# Nanobody replacements against a DUF3224 domain-containing protein

A surface made mostly of β-strands, with aromatic and aliphatic side chains lying among charged ones, asks a binder to cover greasy patches without stranding polar groups away from water. The site studied here, on a DUF3224 domain-containing protein from a Chloroflexota bacterium, poses that problem. All structures and binding outcomes below are computed predictions, not measurements.

Target sequence: MTTRATGSFEIDTWDPETIIEADGWQLGRVRLTKRFQGDLEASGVVEMLSAVIDGTPTAYVAIERIEGRLAGKEGALLVQHAAPSGNVPIRLSIVAGSGRRAWAGISGEFSIDVAPDGSHSYTIDYTLADSNIGEA

Starting nanobody: QVQLVESGGGLVQPRGSLRLSCAASGFNSGIYKASWYRQAPGKEREMVSTIWLTIFTINYSDSVKGRFTISRDNAKNTVYLHMNSLKPEDTAVYYCNARKKGENPWGQGTQVTVSS

Modelled complex:
């Protein structure tokens, strides 16, 4: 059974670093932090590697740590990002086996986009066994 | 605080080209969104283009798609608006806007005039 969680997030910090600049490429490393609101009330920390081609953000990969409350239950998990530029919503995966505390055994998909009001939005379609939630 | 200064505006003939620049100064690490807006006299300010670094996405208004390109040079802390195939209705003051935690600064604007 798949459950849907939705909401918004804000960027708290965005700390970029250029690793390589050559041939019209800018290969970068970005550490950023997020604050999630809505069905997920959590913070996120993202470690990103990015490619900017001739001034255009073109692709990135990342691992994100999320910790907080999902539908009122406390836990943590990891999300894998791998997306080319221009594909919205950005499709992300919950890293298998990464769920902790009440989120132990969680699996699913995470997506992020820009909402009509200009804010960042997320959707999580996840599966979590009720017996795991109850034993915390 | 981040301060933004636009440049590159001017008078141009129809179907001409211009490149606008938006230079950021001050503590500007952590900017995750940059936008160009424009406002003609007596009209509402409208979004022209936005670059979203957080989701690695670029948006354009329908009126400029295919003609304008936004880009960023991280080494120079500068965002550009490359304007091609300019039309008289593109005449406006063009503003740069950026977002970082706790700050949403605007530049003072640069005038673009496309002769009719």
């Amino acid at each position: 059974m798949t459950t849907r969680a939705t909401g918004s997030f804000e960027i708290d910090t965005w700390d970029p670093e250029t690793i390589i600049e050559a041939d019209g490429w800018q290969l970068g490393r970005v550490r950023l932090t997020k604050r999630f609101q809505g069905d997920l009330e959590a913070s996120g920390v993202v470690e990103m590697l990015s490619a900017v081609i001739d001034g255009t953000p073109t692709a990135y990969v990342a691992i994100e740590r999320i910790e907080g409350r999902l539908a009122g239950k406390e836990g943590a998990l990891l999300v894998q990002h791998a997306a080319p530029s221009g594909n919205v919503p950005i499709r992300l995966s919950i890293v298998a086996g990464s769920g902790r505390r009440a989120w132990a055994g969680i699996s699913g998909e995470f997506s992020i986009d820009v909402a009509p009001d200009g804010s960042h939005s997320y959707t999580i379609d996840y599966t979590l066994a009720d017996s795991n939630i109850g034993e915390a | 605080q981040v301060q933004l200064v636009e440049s590159g505006g001017g008078l141009v003939q129809p179907r001409g080209s211009l490149r606008l620049s938006c230079a950021a100064s001050g503590f500007n690490s952590g900017i995750y969104k940059a936008s160009w807006y424009r406002q003609a006299p007596g009209k509402e300010r409208e979004m022209v283009s936005t670059i979203w670094l957080t989701i690695f996405t670029i948006n354009y208004s329908d009126s400029v798609k295919g003609r304008f390109t936004i880009s960023r040079d991280n080494a120079k802390n500068t965002v550009y608006l490359h304007m091609n195939s300019l039309k008289p209705e593109d005449t406006a003051v063009y503003y740069c806007n950026a977002r970082k935690k706790g700050e949403n600064p605007w530049g003072q604007g640069t005038q673009v005039t496309v002769s009719s």

Numbering is sequential along each chain and follows no antibody scheme. Residues belong to the binder unless marked as the target's. At the start, CDR1 lies against target I11 and W14, while CDR2 spreads from target W14 to the regions around target P57 and V114. Each variant is made from and compared with the baseline, the best design up to that point.

Variant 1. G30S and Y32E change CDR1, and T54M changes CDR2. G30 grazes target W14 and P16. Y32 and T54 both rest on target I11 and W14, and T54 also hydrogen-bonds to target H120. Predicted binding after these replacements is weaker, and no reliable pose emerges. A carboxylate in place of an aromatic ring probably suits this hydrophobic patch poorly, though any of the three changes could be responsible.

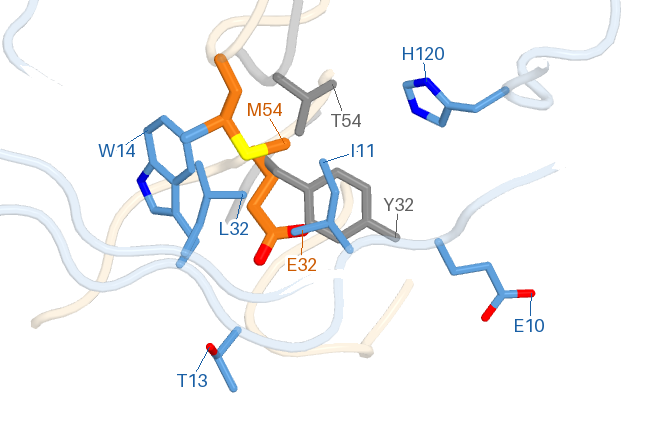
T54M and Y32E near target I11, W14 and H120, with old side chains in gray, new ones in orange and target residues in blue. Throughout, dashed lines are the polar contacts of just the one model drawn; the text follows the consensus of the predictions, so the two can differ.

Variant 2. L53R and I58Y replace two aliphatic CDR2 residues, which lie against target W14 and P57 respectively. Following these replacements, the binder is predicted to bind more weakly. Its placement is uncertain, so new contacts cannot be read. Added charge at 53 or added bulk at 58 may disturb the nonpolar packing.

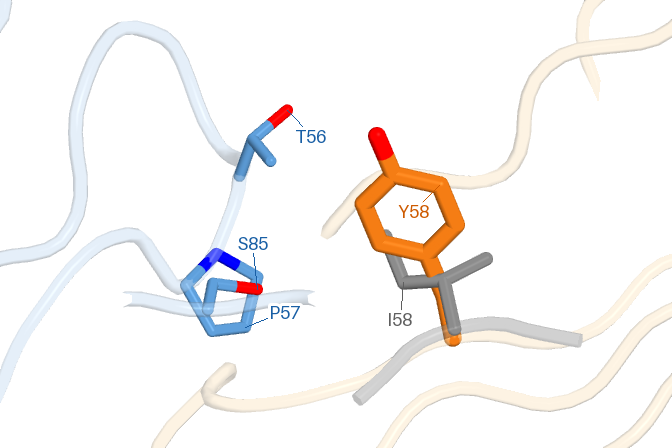
I58Y near target T56, P57 and S85, with the variant laid onto the baseline's pose.

Variant 3. I31V shortens a CDR1 residue whose backbone hydrogen-bonds to target W14. Bearing I31V, the binder is expected to bind less strongly, and it has no dependable pose. Valine keeps the same backbone groups, so the contacts do not explain the loss.

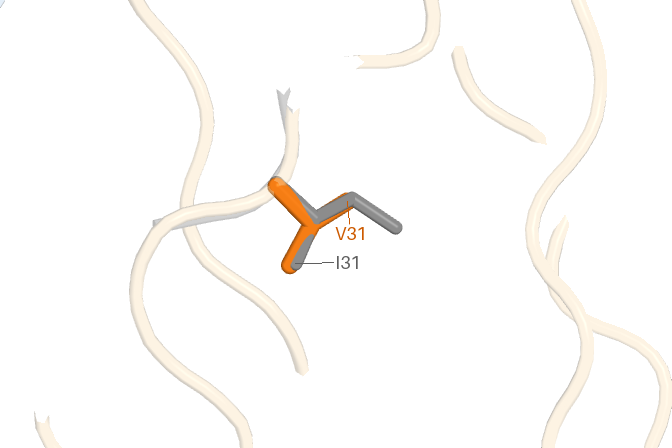
I31V, with no target residue close enough to be drawn.

Variant 4. F56Y adds a hydroxyl to a CDR2 ring that sits among target S50, A51, V52 and P57 through Y60. In this binder, F56Y reduces predicted binding and leaves the pose unresolved. The largely nonpolar surroundings may not repay the cost of stripping water from a hydroxyl.

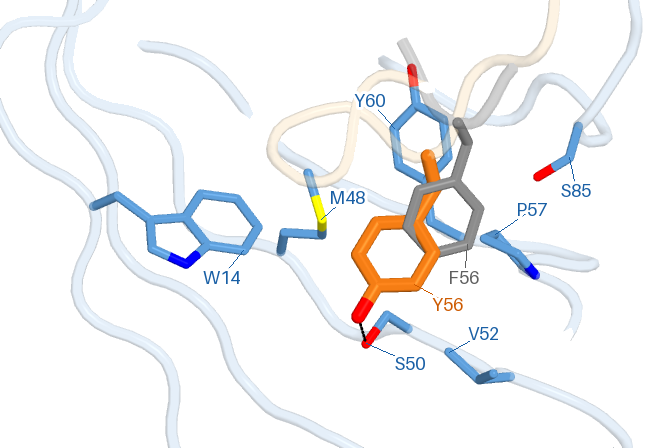
F56Y among target M48, S50, V52, P57 and Y60.

Variant 5. W52N, T54Y and T57R all fall in CDR2. W52 covers target V114, G118 and H120, T54 meets target I11, W14 and H120, and T57 touches target V88. Binding after these replacements is predicted to be stronger, and the variant becomes the baseline. Y54 reaches target F9, I11, W14, L32 and I112 and hydrogen-bonds to target K34. N52 only brushes target H120, R57 has no consistent partner, and L53 gains contact with target P57. A tyrosine filling a hydrophobic pocket with its hydroxyl satisfied is the likeliest source of the gain, although it is not tested alone.

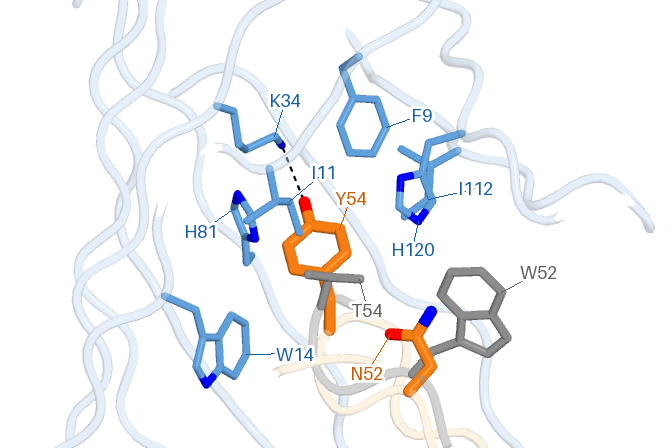
T54Y and W52N with target F9, I11, W14, K34, I112 and H120.

Variant 6. S29R and Y32M alter CDR1, where S29 touches target T13 and Y32 lies on target I11, W14 and H120. Following the pair, the binder is modelled as binding more weakly, without a trustworthy pose. Flexible methionine may cover this patch less well than a flat ring, but the new arginine could also be at fault.

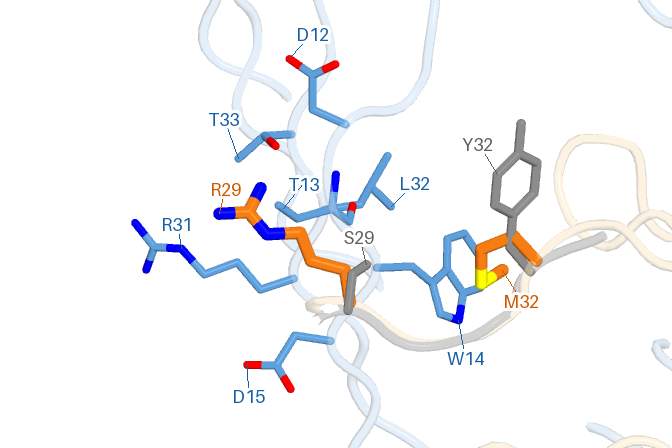
S29R and Y32M near target D12, T13, W14 and D15, with the variant laid onto the baseline's pose.

Variant 7. Y32W, N52R and F56Y each enlarge a side chain. Y32 contacts target I11, W14 and H120, N52 skims target H120, and F56 lines target P57 through Y60. Bearing all three, the binder is predicted to bind far less strongly and cannot be placed with confidence. F56Y is already unfavorable alone in variant 4, and crowding near target H120 may add to the penalty.

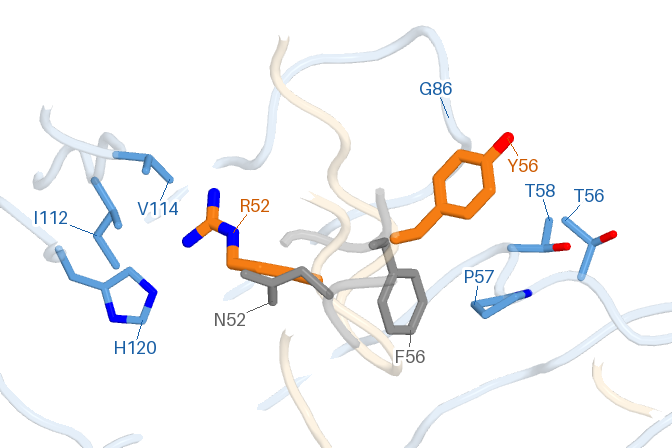
F56Y and N52R near target P57, T58, V114 and H120.

Variant 8. K33R in CDR1 and N52H in CDR2 replace residues with only glancing contacts, to target G118 and H120 respectively. In this binder, the pair boosts predicted binding and is carried forward. H52 lies against target V114 and H120 and hydrogen-bonds to the latter, while R33 just reaches target P116 and G118. Y54 adds target M48 and Y60, and the I31 backbone bond to target W14 returns, although L53 and I58 leave target P57. Histidine plausibly helps by offering both a compact ring and a polar partner, but its share cannot be separated from arginine's.

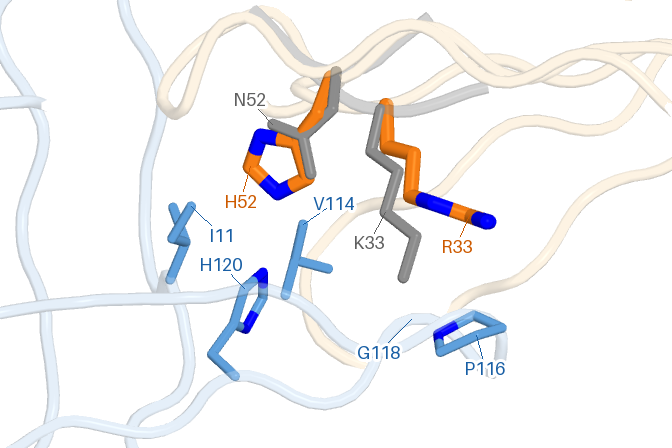
N52H and K33R beside target V114, P116, G118 and H120.

Variant 9. Y54F removes the hydroxyl that bonds to target K34, and F56G removes the ring lying on target M48 and P57 through Y60. Computed binding after these replacements is far weaker, with no credible pose. Losing a hydrogen bond, vacating a hydrophobic surface and loosening the loop with glycine could all contribute.

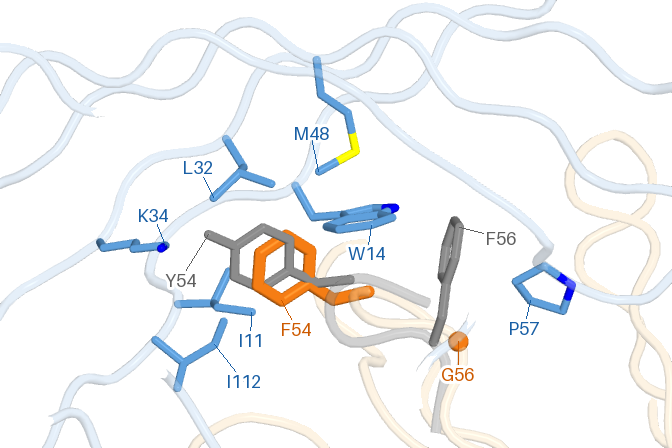
Y54F and F56G with target W14, L32, K34, M48 and P57.

Variant 10. I31L and R33I change CDR1, where the I31 backbone bonds to target W14 and R33 lightly touches target P116 and G118. Following these replacements, the binder is expected to bind more weakly. I33 settles on target G118, but L31 loses the hydrogen bond and barely reaches target W14. Y32 also loses target H120, Y54 loses target M48, and I55 loses target D113. The scattered losses suggest that both loops sit less snugly, through either replacement.

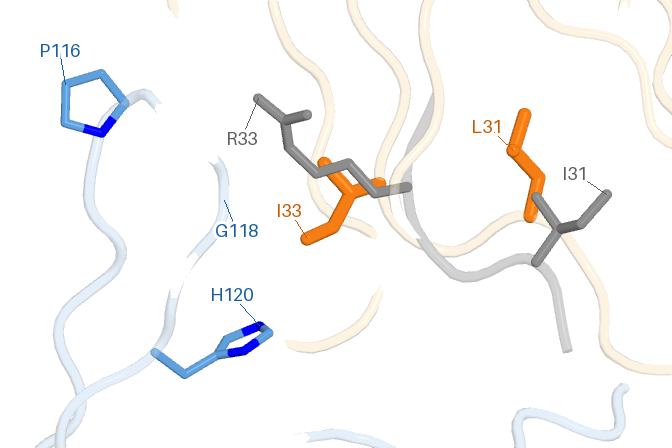
R33I and I31L, with target P116, G118 and H120.

Variant 11. F56Y is made alone on the current baseline, where F56 contacts target M48 and P57 through Y60. Bearing F56Y, the binder binds less strongly in the prediction. Y56 keeps target P57 through Y60 and hydrogen-bonds to the backbone of target A59, but no longer meets target M48. The new bond apparently fails to offset the cost of housing a larger, more polar side chain.

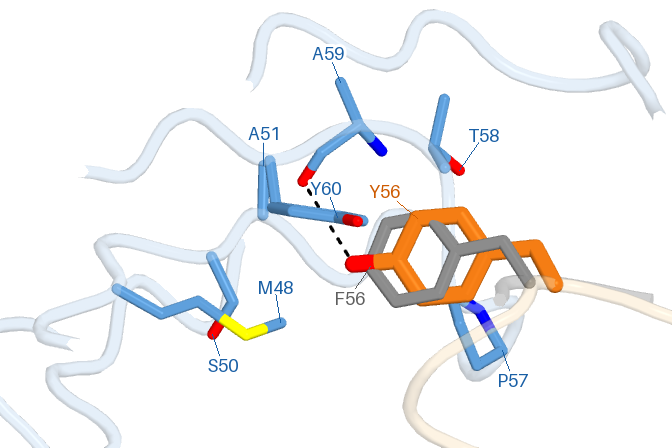
F56Y with target M48, P57, T58, A59 and Y60.

Variant 12. F56I puts a branched aliphatic side chain in place of the same ring against target M48 and P57 through Y60. In this binder, F56I boosts predicted binding, giving a new baseline. I56 retains target P57 through Y60 and gives up target M48, while G30 loses a backbone bond to target W14. Since tyrosine also loses target M48, that contact seems not to decide the outcome. A compact nonpolar group may simply fit better, though the contacts alone do not show why.

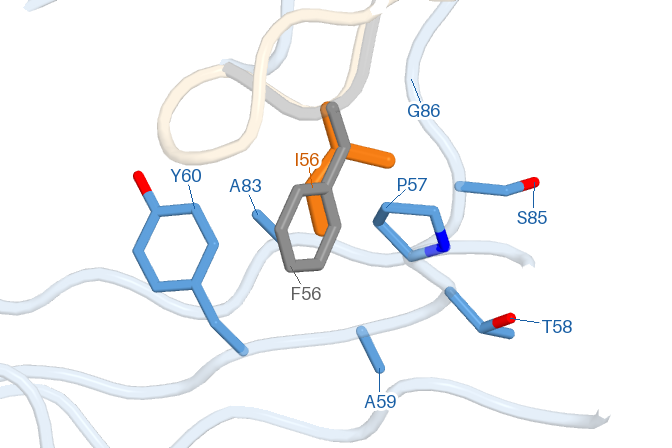
F56I beside target P57, T58, A59 and Y60.

Variant 13. R57I replaces an arginine that, in this baseline, lies along target N87 and V114, forms a salt bridge with target D113 and hydrogen-bonds to the target V114 backbone. Predicted binding after R57I is far weaker. I57 touches target V88 and V114 but can make neither polar interaction. R33 shifts its bond from the backbone of target P116 to that of target G118, Y32 loses target H120, and H52 loses target V114. N74 gains contact with target Q26, yet this evidently cannot make up for the missing charged anchor.

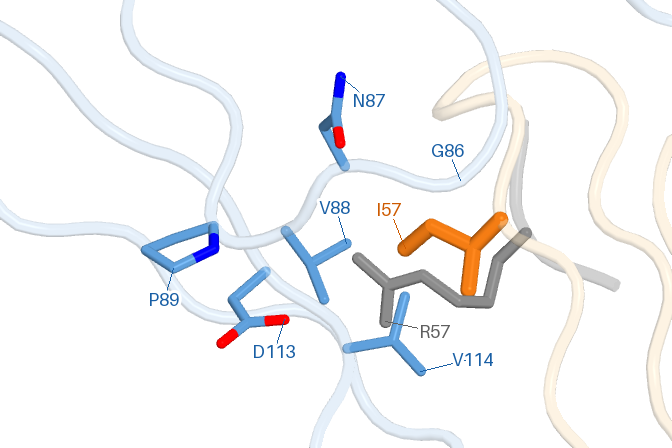
R57I near target N87, V88, D113 and V114.

Variant 14. R33Q, Y54W and R57L are made together. R33 bonds to the target P116 backbone, Y54 fills the pocket beside target K34, and R57 pairs with target D113. Following these replacements, the binder is predicted to bind far more weakly. The pose shifts, leaving W54 outside the pocket on target W14 and P16, and I31 and L53 lose their hold on target W14. Q33 bonds to target G118 and H120, L57 meets target V88, I90, I112 and V114, and R99 pairs with target E10. Tryptophan may be too large for the pocket, although removing R57 is very costly even alone in variant 13.

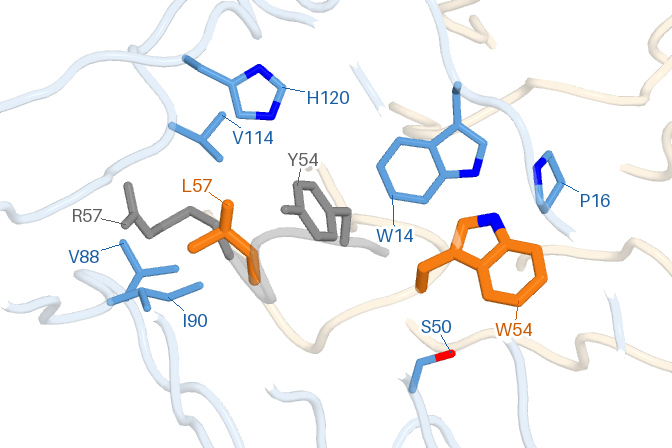
Y54W and R57L with target W14, P16, V88, I90 and V114, the old binder laid onto the new pose.

Variant 15. L53I moves the branch point of a side chain resting on target W14. Bearing L53I, the binder is computed to bind far less strongly. I53 still touches target W14, but Y32 no longer does, and the bonds from I31 to target W14 and from R33 to target P116 disappear. Branching next to the backbone may nudge the neighboring CDR1 out of position.

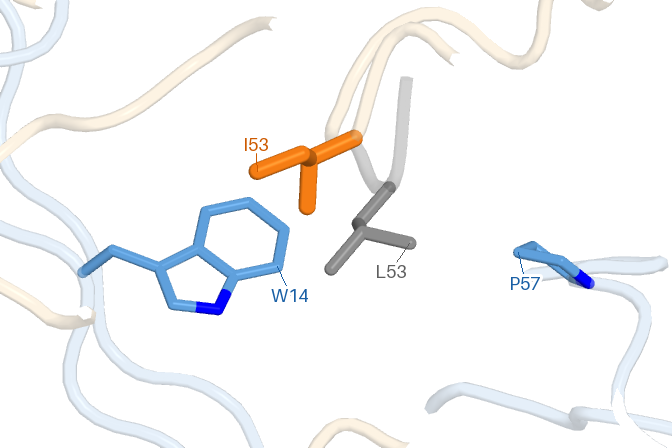
L53I with target W14 and P57.

Variant 16. N28F, R33K and Y54W replace residues that hydrogen-bond to target D15, P116 and K34 respectively, with Y54 also filling the hydrophobic pocket. In this binder, the combination sharply reduces predicted binding, and no convincing pose is found. Phenylalanine cannot keep the bond to target D15, and tryptophan may again fit poorly, but neither effect is isolated.

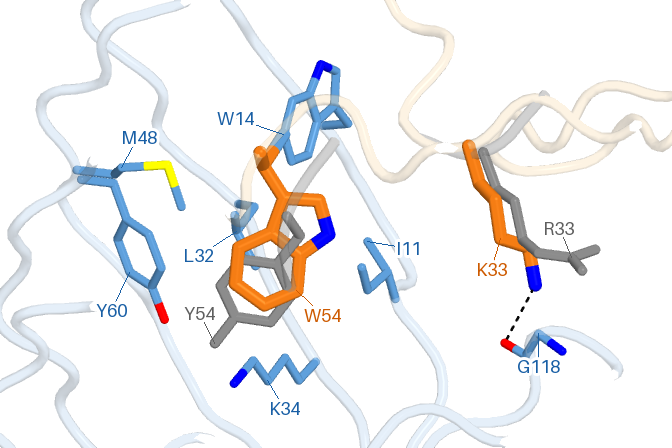
Y54W and R33K with target I11, W14, L32, K34, M48 and G118.

The best design is variant 12, which carries K33R, W52H, T54Y, F56I and T57R relative to the start. Its interface is modelled with confidence, and its predicted binding is far stronger than that of the starting nanobody.

Final nanobody: QVQLVESGGGLVQPRGSLRLSCAASGFNSGIYRASWYRQAPGKEREMVSTIHLYIIRINYSDSVKGRFTISRDNAKNTVYLHMNSLKPEDTAVYYCNARKKGENPWGQGTQVTVSS

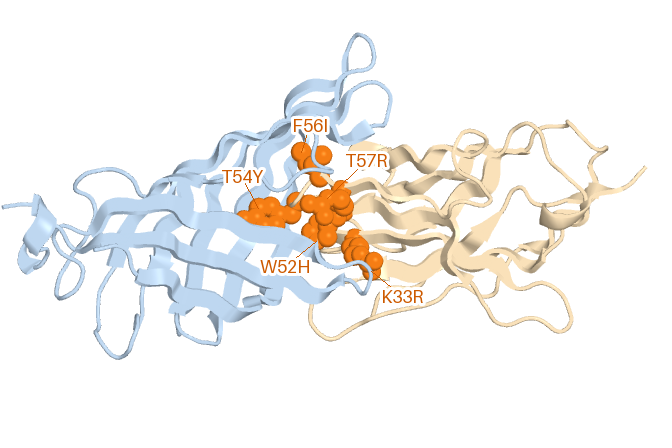
The whole final complex, with the target in pale blue, the binder in pale orange and side chains that differ from the start as orange spheres.

The predictions favor a binder that leads with CDR2. Single replacements support a compact hydrophobe at 56 against target P57 through Y60, arginine at 57 to pair with target D113, leucine at 53 on target W14, and isoleucine at 31. Combined replacements point, less directly, to tyrosine at 54, with its ring in the hydrophobic pocket and its hydroxyl on target K34. They also favor histidine at 52 beside target H120, tyrosine at 32 over target I11 and W14, and arginine at 33 toward target P116.

The changes to avoid, by these predictions, are tyrosine at 56, an aliphatic residue in place of R57, and probably tryptophan at 54. Even conservative swaps at 31 and 53 are unfavorable, which suggests that this target needs the two loops held in a precise shape as much as it needs hydrophobic cover.